The target was a bacterial HPr domain-containing protein, possibly a single domain of a longer chain. HPr proteins are best known as phosphate carriers in bacterial sugar uptake.

Target sequence: MQQVFVKFDDVDQVRNFVNVVNTVEANFELGSGRRIVDPKSILGVFALDLARPQRLVCDSDDSSMLEKISPFLVREKVG

The site considered here combined an apolar patch with charged surroundings. Helical residues Val11, Ile42, Leu43, Phe46 and Ala47 supplied most of the greasy surface, with Arg15 also on a helix and Arg35 on a strand. The neighbouring loops contributed Lys7, Phe8, Asp9, Asp10, Leu48, Asp49, Leu50 and Ala51. The binder was a nanobody of 112 residues, numbered sequentially along the chain rather than by an antibody scheme.

Starting binder sequence: EVQLVESGGGLVQAGGSLRLSCVASGITISNRLMAWYRQPPGNERDWVATITPYGTSYADSVKGRFTVSRDNAKNTLYLQMNSLEPEDTATYYCWDHSYDIWGQGTLVTVSS

In silico complex, binder last:
């Protein structure tokens, strides 16, 4: 099980993220606080508080998942 | 310069209705992800509603009572608030996802 934080700069990034997640054979949860959605559904992602970074949980230990989502990883928190 | 300016807040009795407006300048609001948030006095900011080209979404606490919409000709985002409750008292902000920009907020006070 892997956990990372992601944030999207615009609607196009959300679409690209959903497309990437759909190429991965694993179960995902995306969210913050009480709201958890399936990131394979674009409407699900838009129901989140997108002003904040979102926690992505993946039930696979395959490290290639991290490479696929690297464009969306929160990097700006490290100053 | 991109600006969002909220208006329409005020004092209203429980059970009443208000419509909030968010007028945008420097951007065209069509086909954008925009949202309403609210901050109750002394509490954290809460997500209220989102509008995208794909549809609209609402927090559970407002679903069925609030409706987000936009008028592209007036470059204005709306929040129609019906069946207001004292728990809806907050400063309401509109937000644009791509620019990560907020309005100054408009205060809604719901009295019992």
């Amino acid at each position: 099980m892997q956990q990372v934080f992601v944030k999207f700069d615009d609607v196009d990034q959300v679409r690209n993220f959903v497309n990437v997640v759909n190429t991965v054979e694993a179960n995902f949860e995306l969210g913050s606080g009480r709201r958890i959605v399936d990131p394979k559904s674009i409407l699900g992602v838009f129901a989140l508080d997108l002003a904040r970074p979102q926690r992505l949980v993946c039930d696979s230990d395959d490290s290639s998942m991290l490479e696929k989502i690297s464009p969306f990883l929160v990097r700006e928190k490290v100053g | 310069e991109v600006q969002l300016v909220e208006s329409g807040g005020g004092l209203v009795q429980a059970g009443g209705s208000l419509r909030l407006s968010c007028v945008a300048s420097g951007i065209t609001i069509s086909n954008r992800l925009m949202a309403w948030y609210r901050q109750p006095p002394g509490n954290e900011r809460d997500w209220v509603a989102t509008i995208t080209p794909y549809g609209t979404s609402y927090a559970d606490s407002v679903k069925g009572r609030f409706t987000v919409s936009r008028d592209n000709a007036k470059n204005t985002l709306y929040l129609q608030m019906n069946s207001l409750e004292p728990e809806d008292t907050a400063t309401y902000y509109c937000w644009d996802h791509s620019y990560d920009i907020w309005g100054q907020g408009t205060l809604v006070t719901v009295s019992s």

In the starting model, binder residues Leu33 (CDR1), Thr52 and Tyr54 (both CDR2) lay against Phe46, while Trp95 and His97 of CDR3 met the target's loops. From the framework, Tyr37 hydrogen-bonded to Asp49 and to the backbone of Ala51, and Asp60 formed a salt bridge with Arg35. All structures and binding effects described below were computed, not measured, and may be mistaken. Each step was compared with the template, meaning the best design up to that point.

The opening step paired two CDR2 mutations, threonine 52 to asparagine and serine 57 to aspartate. Thr52 had rested on target Phe46 and Ser57 on Ala47. With both engineered into the binder, the target was predicted to find it a looser partner, and the template stood. The model did not place either new side chain reliably. Added polarity and negative charge probably suited this apolar surface poorly, though the two effects could not be separated.

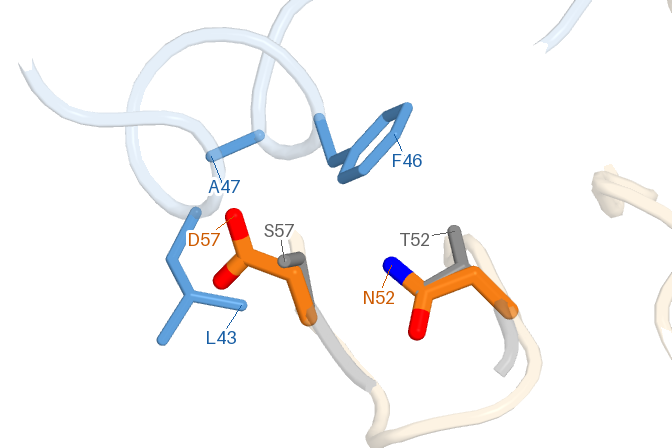
Binder mutations serine 57 to aspartate and threonine 52 to asparagine near target Leu43, Phe46 and Ala47, with the old side chains gray, the new ones orange and the target residues blue; the variant is laid onto the earlier design's pose. Each close-up shows one of several predicted models, with close polar atoms joined by dashes; the text follows the consensus of the predictions, so the two can differ.

The next step took leucine 33 to methionine in CDR1, where the leucine had packed against target Val11 and Phe46. For this variant, predicted affinity relative to the template fell, so the leucine was kept. Met33 had no dependable placement, and since both side chains are apolar, the contacts offered no explanation.

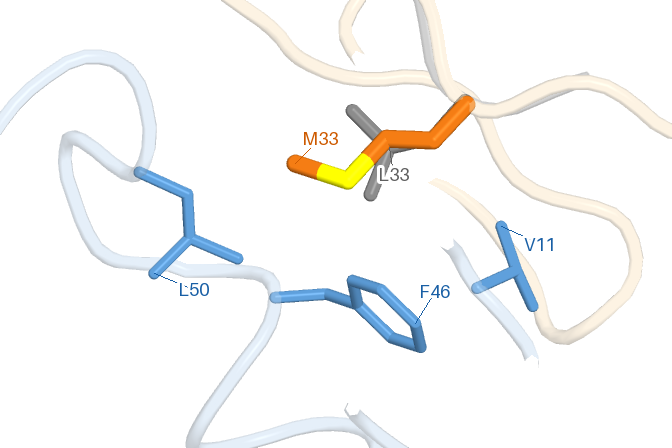
Binder mutation leucine 33 to methionine beside target Val11, Phe46 and Leu50.

Position 57 was then changed from serine to isoleucine, again where the serine touched Ala47. Scored against the target, the variant showed a predicted loss in affinity and was set aside. The isoleucine was not positioned with confidence. It is apolar, like the surface it faced, so the reason for the loss remained unclear.

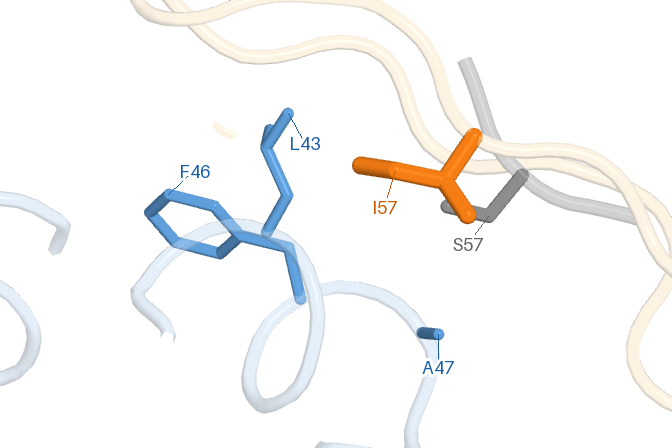
Binder mutation serine 57 to isoleucine beside target Leu43, Phe46 and Ala47.

Another double step combined threonine 52 to methionine with tryptophan 95 to methionine. Thr52 had lain on Phe46, and Trp95, in CDR3, on Leu50 and Ala51. The best guess from the model was that the pair weakened binding, and the template was retained. Neither methionine could be located securely. Losing the broad aromatic face of Trp95 may have contributed, but the step did not isolate it from the change at 52.

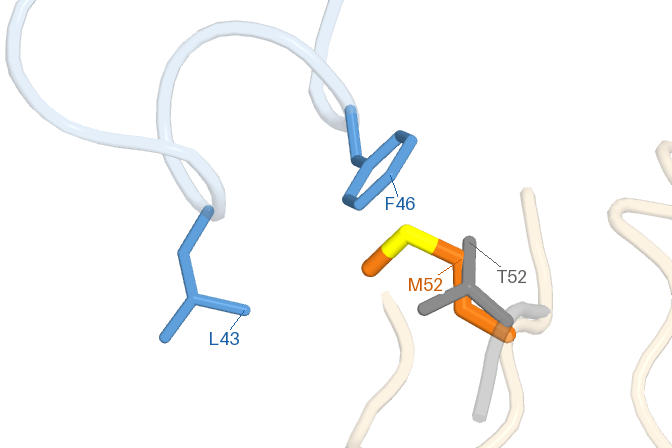
Binder mutation threonine 52 to methionine beside target Leu43 and Phe46, laid onto the earlier design's pose.

Leucine 33 to arginine came next, replacing the side chain that covered Val11 and Phe46. The bottom line was poorer predicted binding, and Leu33 remained in the template. No trustworthy position emerged for the arginine. A likely reason was the cost of putting a positive charge against apolar residues, even with acidic loops nearby.

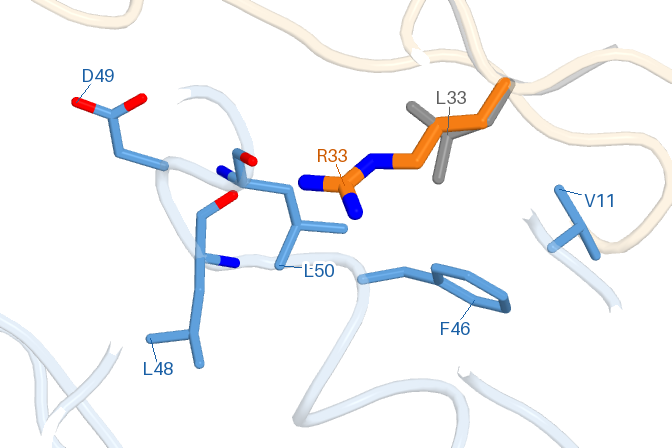
Binder mutation leucine 33 to arginine near target Val11, Phe46, Leu48, Asp49 and Leu50, laid onto the earlier design's pose.

The following step joined tyrosine 54 to arginine, in CDR2, with serine 98 to asparagine, in CDR3. Tyr54 had packed on Ile42 and Phe46, whereas Ser98 had only grazed Asp9 and Asp10. Were both built into the binder, the target was expected to find it a looser partner; neither was carried forward. The new side chains were left without a reliable pose. Exchanging an aromatic ring for a charge on a greasy patch plausibly hurt, although the asparagine's share was unknown.

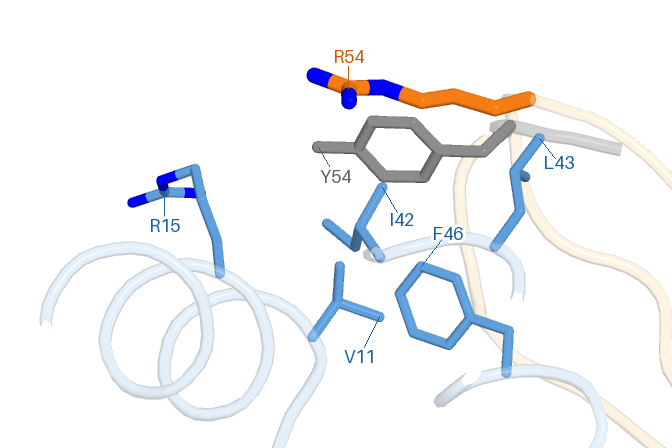
Binder mutation tyrosine 54 to arginine near target Val11, Arg15, Ile42, Leu43 and Phe46, laid onto the earlier design's pose.

Serine 57 to phenylalanine returned to the CDR2 position whose serine met only Ala47. For this variant, predicted affinity relative to the template rose, and it became the new template. Phe57 kept Ala47 and added Leu43 and Phe46. The larger aromatic surface probably accounted for the gain; apolar character alone seemed insufficient, given the result with isoleucine.

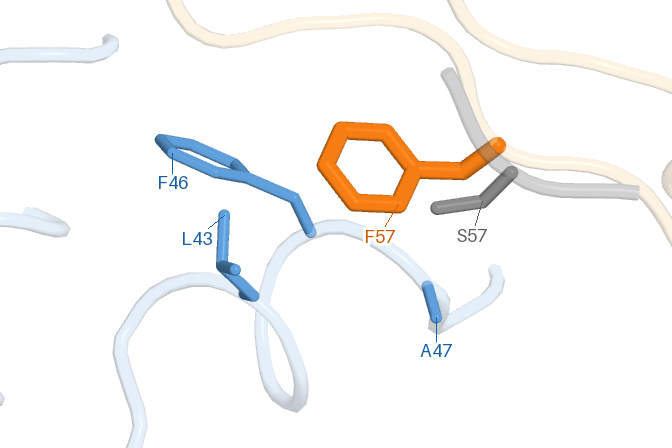
Binder mutation serine 57 to phenylalanine beside target Leu43, Phe46 and Ala47.

Two aromatic residues were then altered together: tyrosine 54 to phenylalanine and phenylalanine 57 to methionine. Tyr54 had contacted Ile42 and Phe46, and Phe57 had contacted Leu43, Phe46 and Ala47. Scored against the target, the variant suffered a large predicted loss in affinity, leaving the template as it was. Neither replacement was confidently placed. The step removed a hydroxyl at 54 and an aromatic ring at 57, and either loss, or both, could have been responsible.

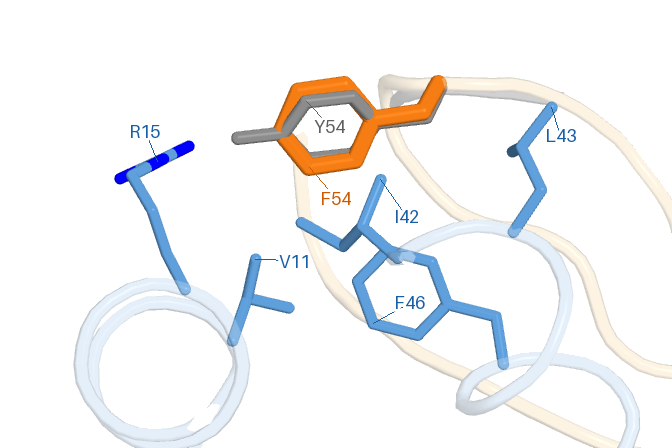
Binder mutation tyrosine 54 to phenylalanine near target Val11, Arg15, Ile42, Leu43 and Phe46.

Leucine 33 to methionine was now repeated in the template carrying Phe57, where Leu33 still packed on Val11 and Phe46. The model's guess was that it weakened binding, and the leucine stayed. This time Met33 was resolved, keeping both contacts and adding Leu50. The contacts therefore did not explain the predicted loss.

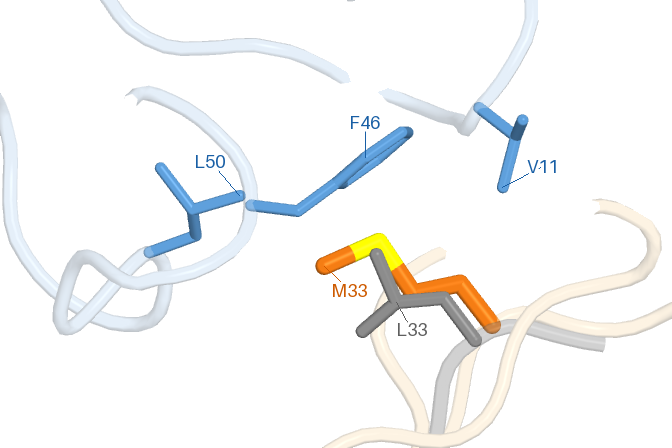
Binder mutation leucine 33 to methionine beside target Val11, Phe46 and Leu50, in the template carrying Phe57.

Phenylalanine 57 to serine was combined with serine 98 to lysine. Phe57 covered Leu43, Phe46 and Ala47, while Ser98 skimmed Asp9 and Asp10. The bottom line was poorer predicted binding, so Phe57 and Ser98 both remained. Ser57 touched only Ala47, and Lys98 made no more than slight contact with the two aspartates. The lost aromatic surface was the likelier cause, in keeping with the earlier single change at 57.

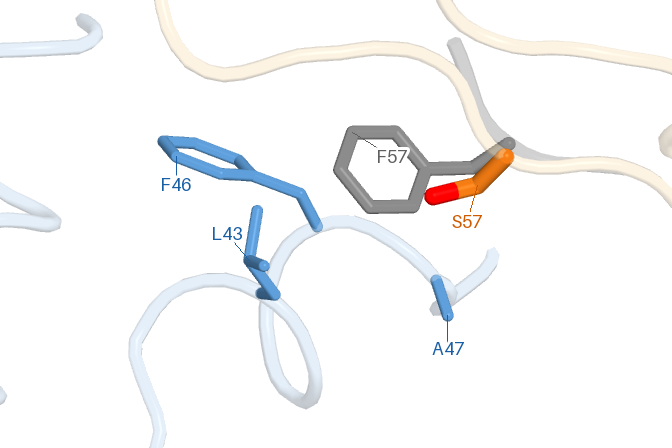
Binder mutation phenylalanine 57 to serine beside target Leu43, Phe46 and Ala47.

The next pair was alanine 59 to glutamate, in CDR2, and tryptophan 95 to tyrosine, in CDR3. Ala59 had made only marginal contact with Arg35, and Trp95 had packed on Leu50 and Ala51. With both in place, the target was predicted to find the binder a tighter partner, and they entered the template. Glu59 held no steady contact, and Tyr95 kept only Ala51. Elsewhere, Leu33 exchanged Val11 for Asp10, Pro53 gained Val11, and His97 gained Leu50 but lost its hydrogen bond to the backbone of Phe8 and its packing on Asp10. This rearrangement may have mattered, but neither mutation could be credited alone.

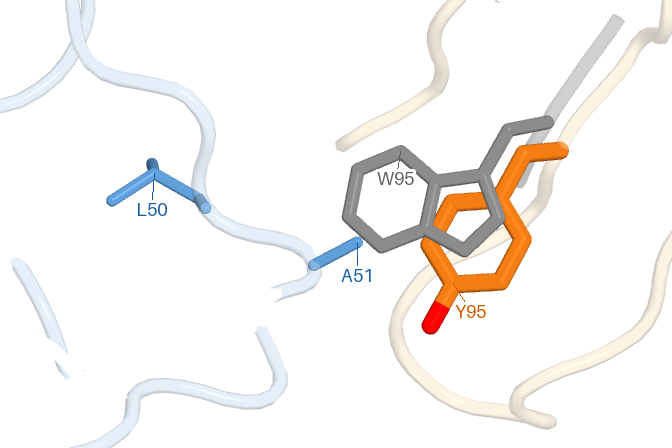
Binder mutation tryptophan 95 to tyrosine beside target Leu50 and Ala51.

Leucine 33 to methionine was then tested with glutamate 59 back to alanine. Leu33 now lay against Asp10 and Phe46, and Glu59 had no lasting contact. For this variant, predicted affinity relative to the template stayed about level, and the template was not replaced. Met33 kept both partners and added Leu50, while Ala59 again brushed Arg35. Any opposing effects of the two changes would have been hidden.

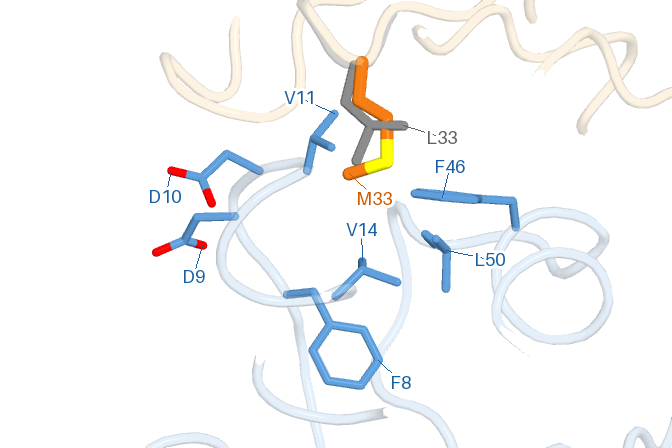
Binder mutation leucine 33 to methionine near target Phe8, Asp9, Asp10, Val11, Val14, Phe46 and Leu50.

Leucine 33 to lysine was joined by proline 53 to glutamate. The leucine contacted Asp10 and Phe46, and the proline packed on Val11. Scored against the target, the pair gave a large predicted loss in affinity, and the template was kept. Neither charged side chain found a dependable position. Both put charge where apolar contact had been, a probable though unseparated cause.

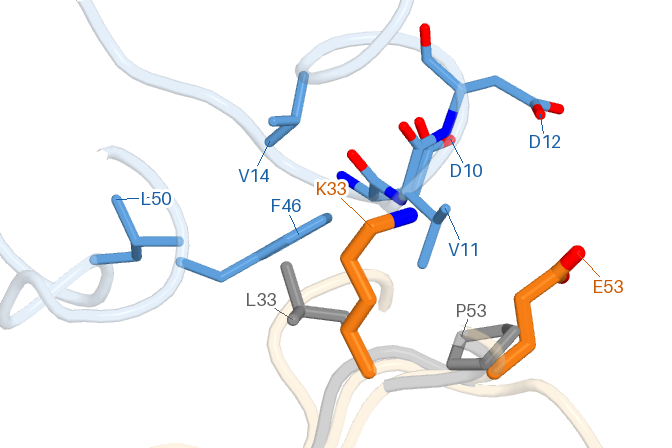
Binder mutations leucine 33 to lysine and proline 53 to glutamate near target Asp10, Val11, Asp12, Val14, Phe46 and Leu50, laid onto the earlier design's pose.

Threonine 50 to serine was a small change in CDR2, at a residue just reaching Phe46. The model's guess was that it weakened binding, so Thr50 was retained. Ser50 kept the same slight contact, but Leu33 lost its packing on Asp10. The smaller side chain may have disturbed its surroundings, though the evidence was thin.

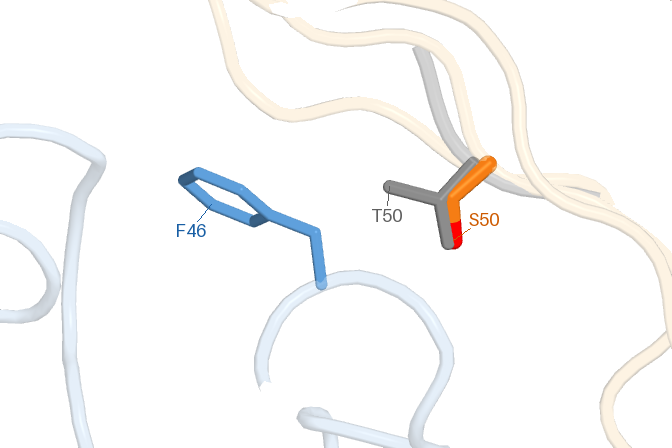
Binder mutation threonine 50 to serine beside target Phe46.

Leucine 33 to tryptophan replaced the side chain resting on Asp10 and Phe46 with a much larger one. The bottom line was far poorer predicted binding, and the leucine was kept. Trp33 did reach Phe8, Asp10, Val11, Val14, Phe46 and Leu50. However, Phe57 lost Ala47, and Ser98 lost both its backbone-to-backbone hydrogen bond with Asp9 and its side-chain hydrogen bond to that residue's backbone. The bulk of tryptophan probably displaced these neighbouring contacts.

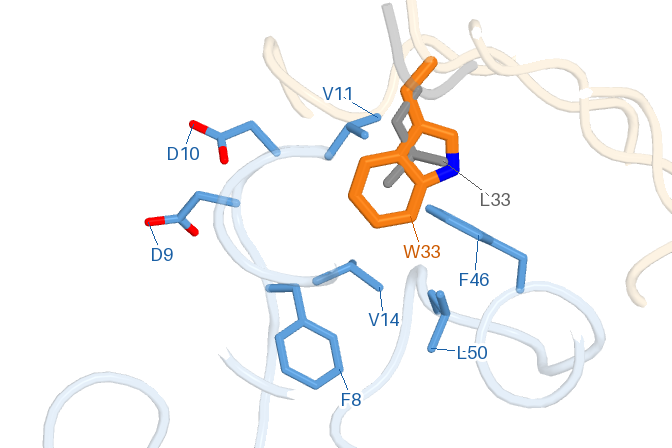
Binder mutation leucine 33 to tryptophan near target Phe8, Asp9, Asp10, Val11, Val14, Phe46 and Leu50.

Leucine 33 to methionine was next paired with serine 98 to lysine. Leu33 packed on Asp10 and Phe46, and Ser98 made the two hydrogen bonds to Asp9 just described. With both engineered in, the target was predicted to find the binder a tighter partner, and the pair joined the template. Met33 added Leu50. Lys98 kept the backbone-to-backbone hydrogen bond and formed a salt bridge with Asp10. This pairing of opposite charges was a plausible source of the gain, although lysine 98 was never tested alone.

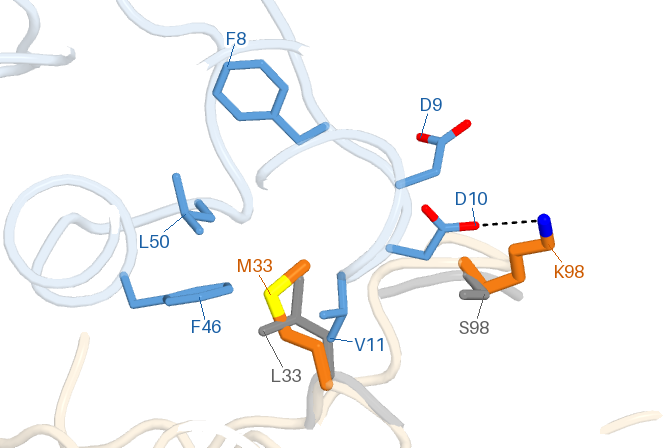
Binder mutations leucine 33 to methionine and serine 98 to lysine near target Phe8, Asp9, Asp10, Val11, Phe46 and Leu50.

That last template was the best design overall, with predicted binding far better than the start. It carried Met33, Phe57, Glu59, Tyr95 and Lys98, and its interface was modelled with confidence.

Final binder sequence: EVQLVESGGGLVQAGGSLRLSCVASGITISNRMMAWYRQPPGNERDWVATITPYGTFYEDSVKGRFTVSRDNAKNTLYLQMNSLEPEDTATYYCYDHKYDIWGQGTLVTVSS

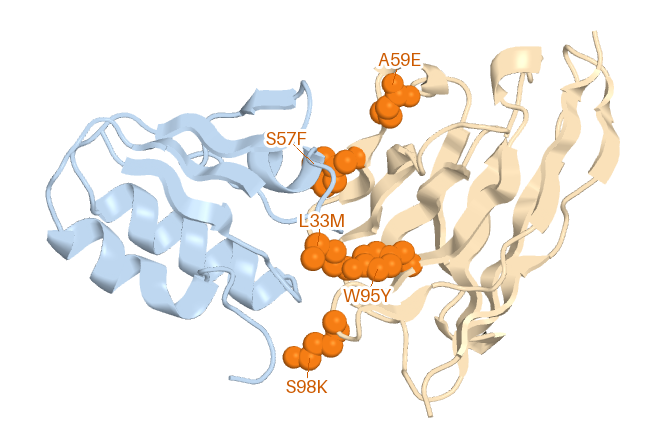
The whole final complex, with the target pale blue, the binder pale orange and the side chains that differ from the start shown as orange spheres.

Taken together, the predictions favored a binder that covers the apolar patch around Phe46 and meets the charged rim with matching charge. At position 57, they favored phenylalanine over serine; aspartate and isoleucine also fared poorly there, as did methionine in a paired change. Tyr54 was best left alone on present evidence, though both of its replacements came with other mutations. Position 33 called for an apolar side chain of moderate size: arginine, lysine and tryptophan were all predicted to be worse, while methionine's value depended on its context. Thr50 and Thr52 were likewise best kept, the latter on evidence from paired changes only.

Near the loops, tyrosine at 95 and lysine at 98 belonged to favorable combinations, the lysine facing Asp10, but neither was proven individually. Glu59 had no clear role of its own. Tyr37, Trp47, Asp60 and Trp102 were never varied; their modelled contacts with Asp49, Ala51, Ala47 and Arg35 argue for keeping them. The features to avoid were charge against the greasy patch and bulk that dislodges neighbouring contacts. More contacts did not by themselves mean stronger predicted binding.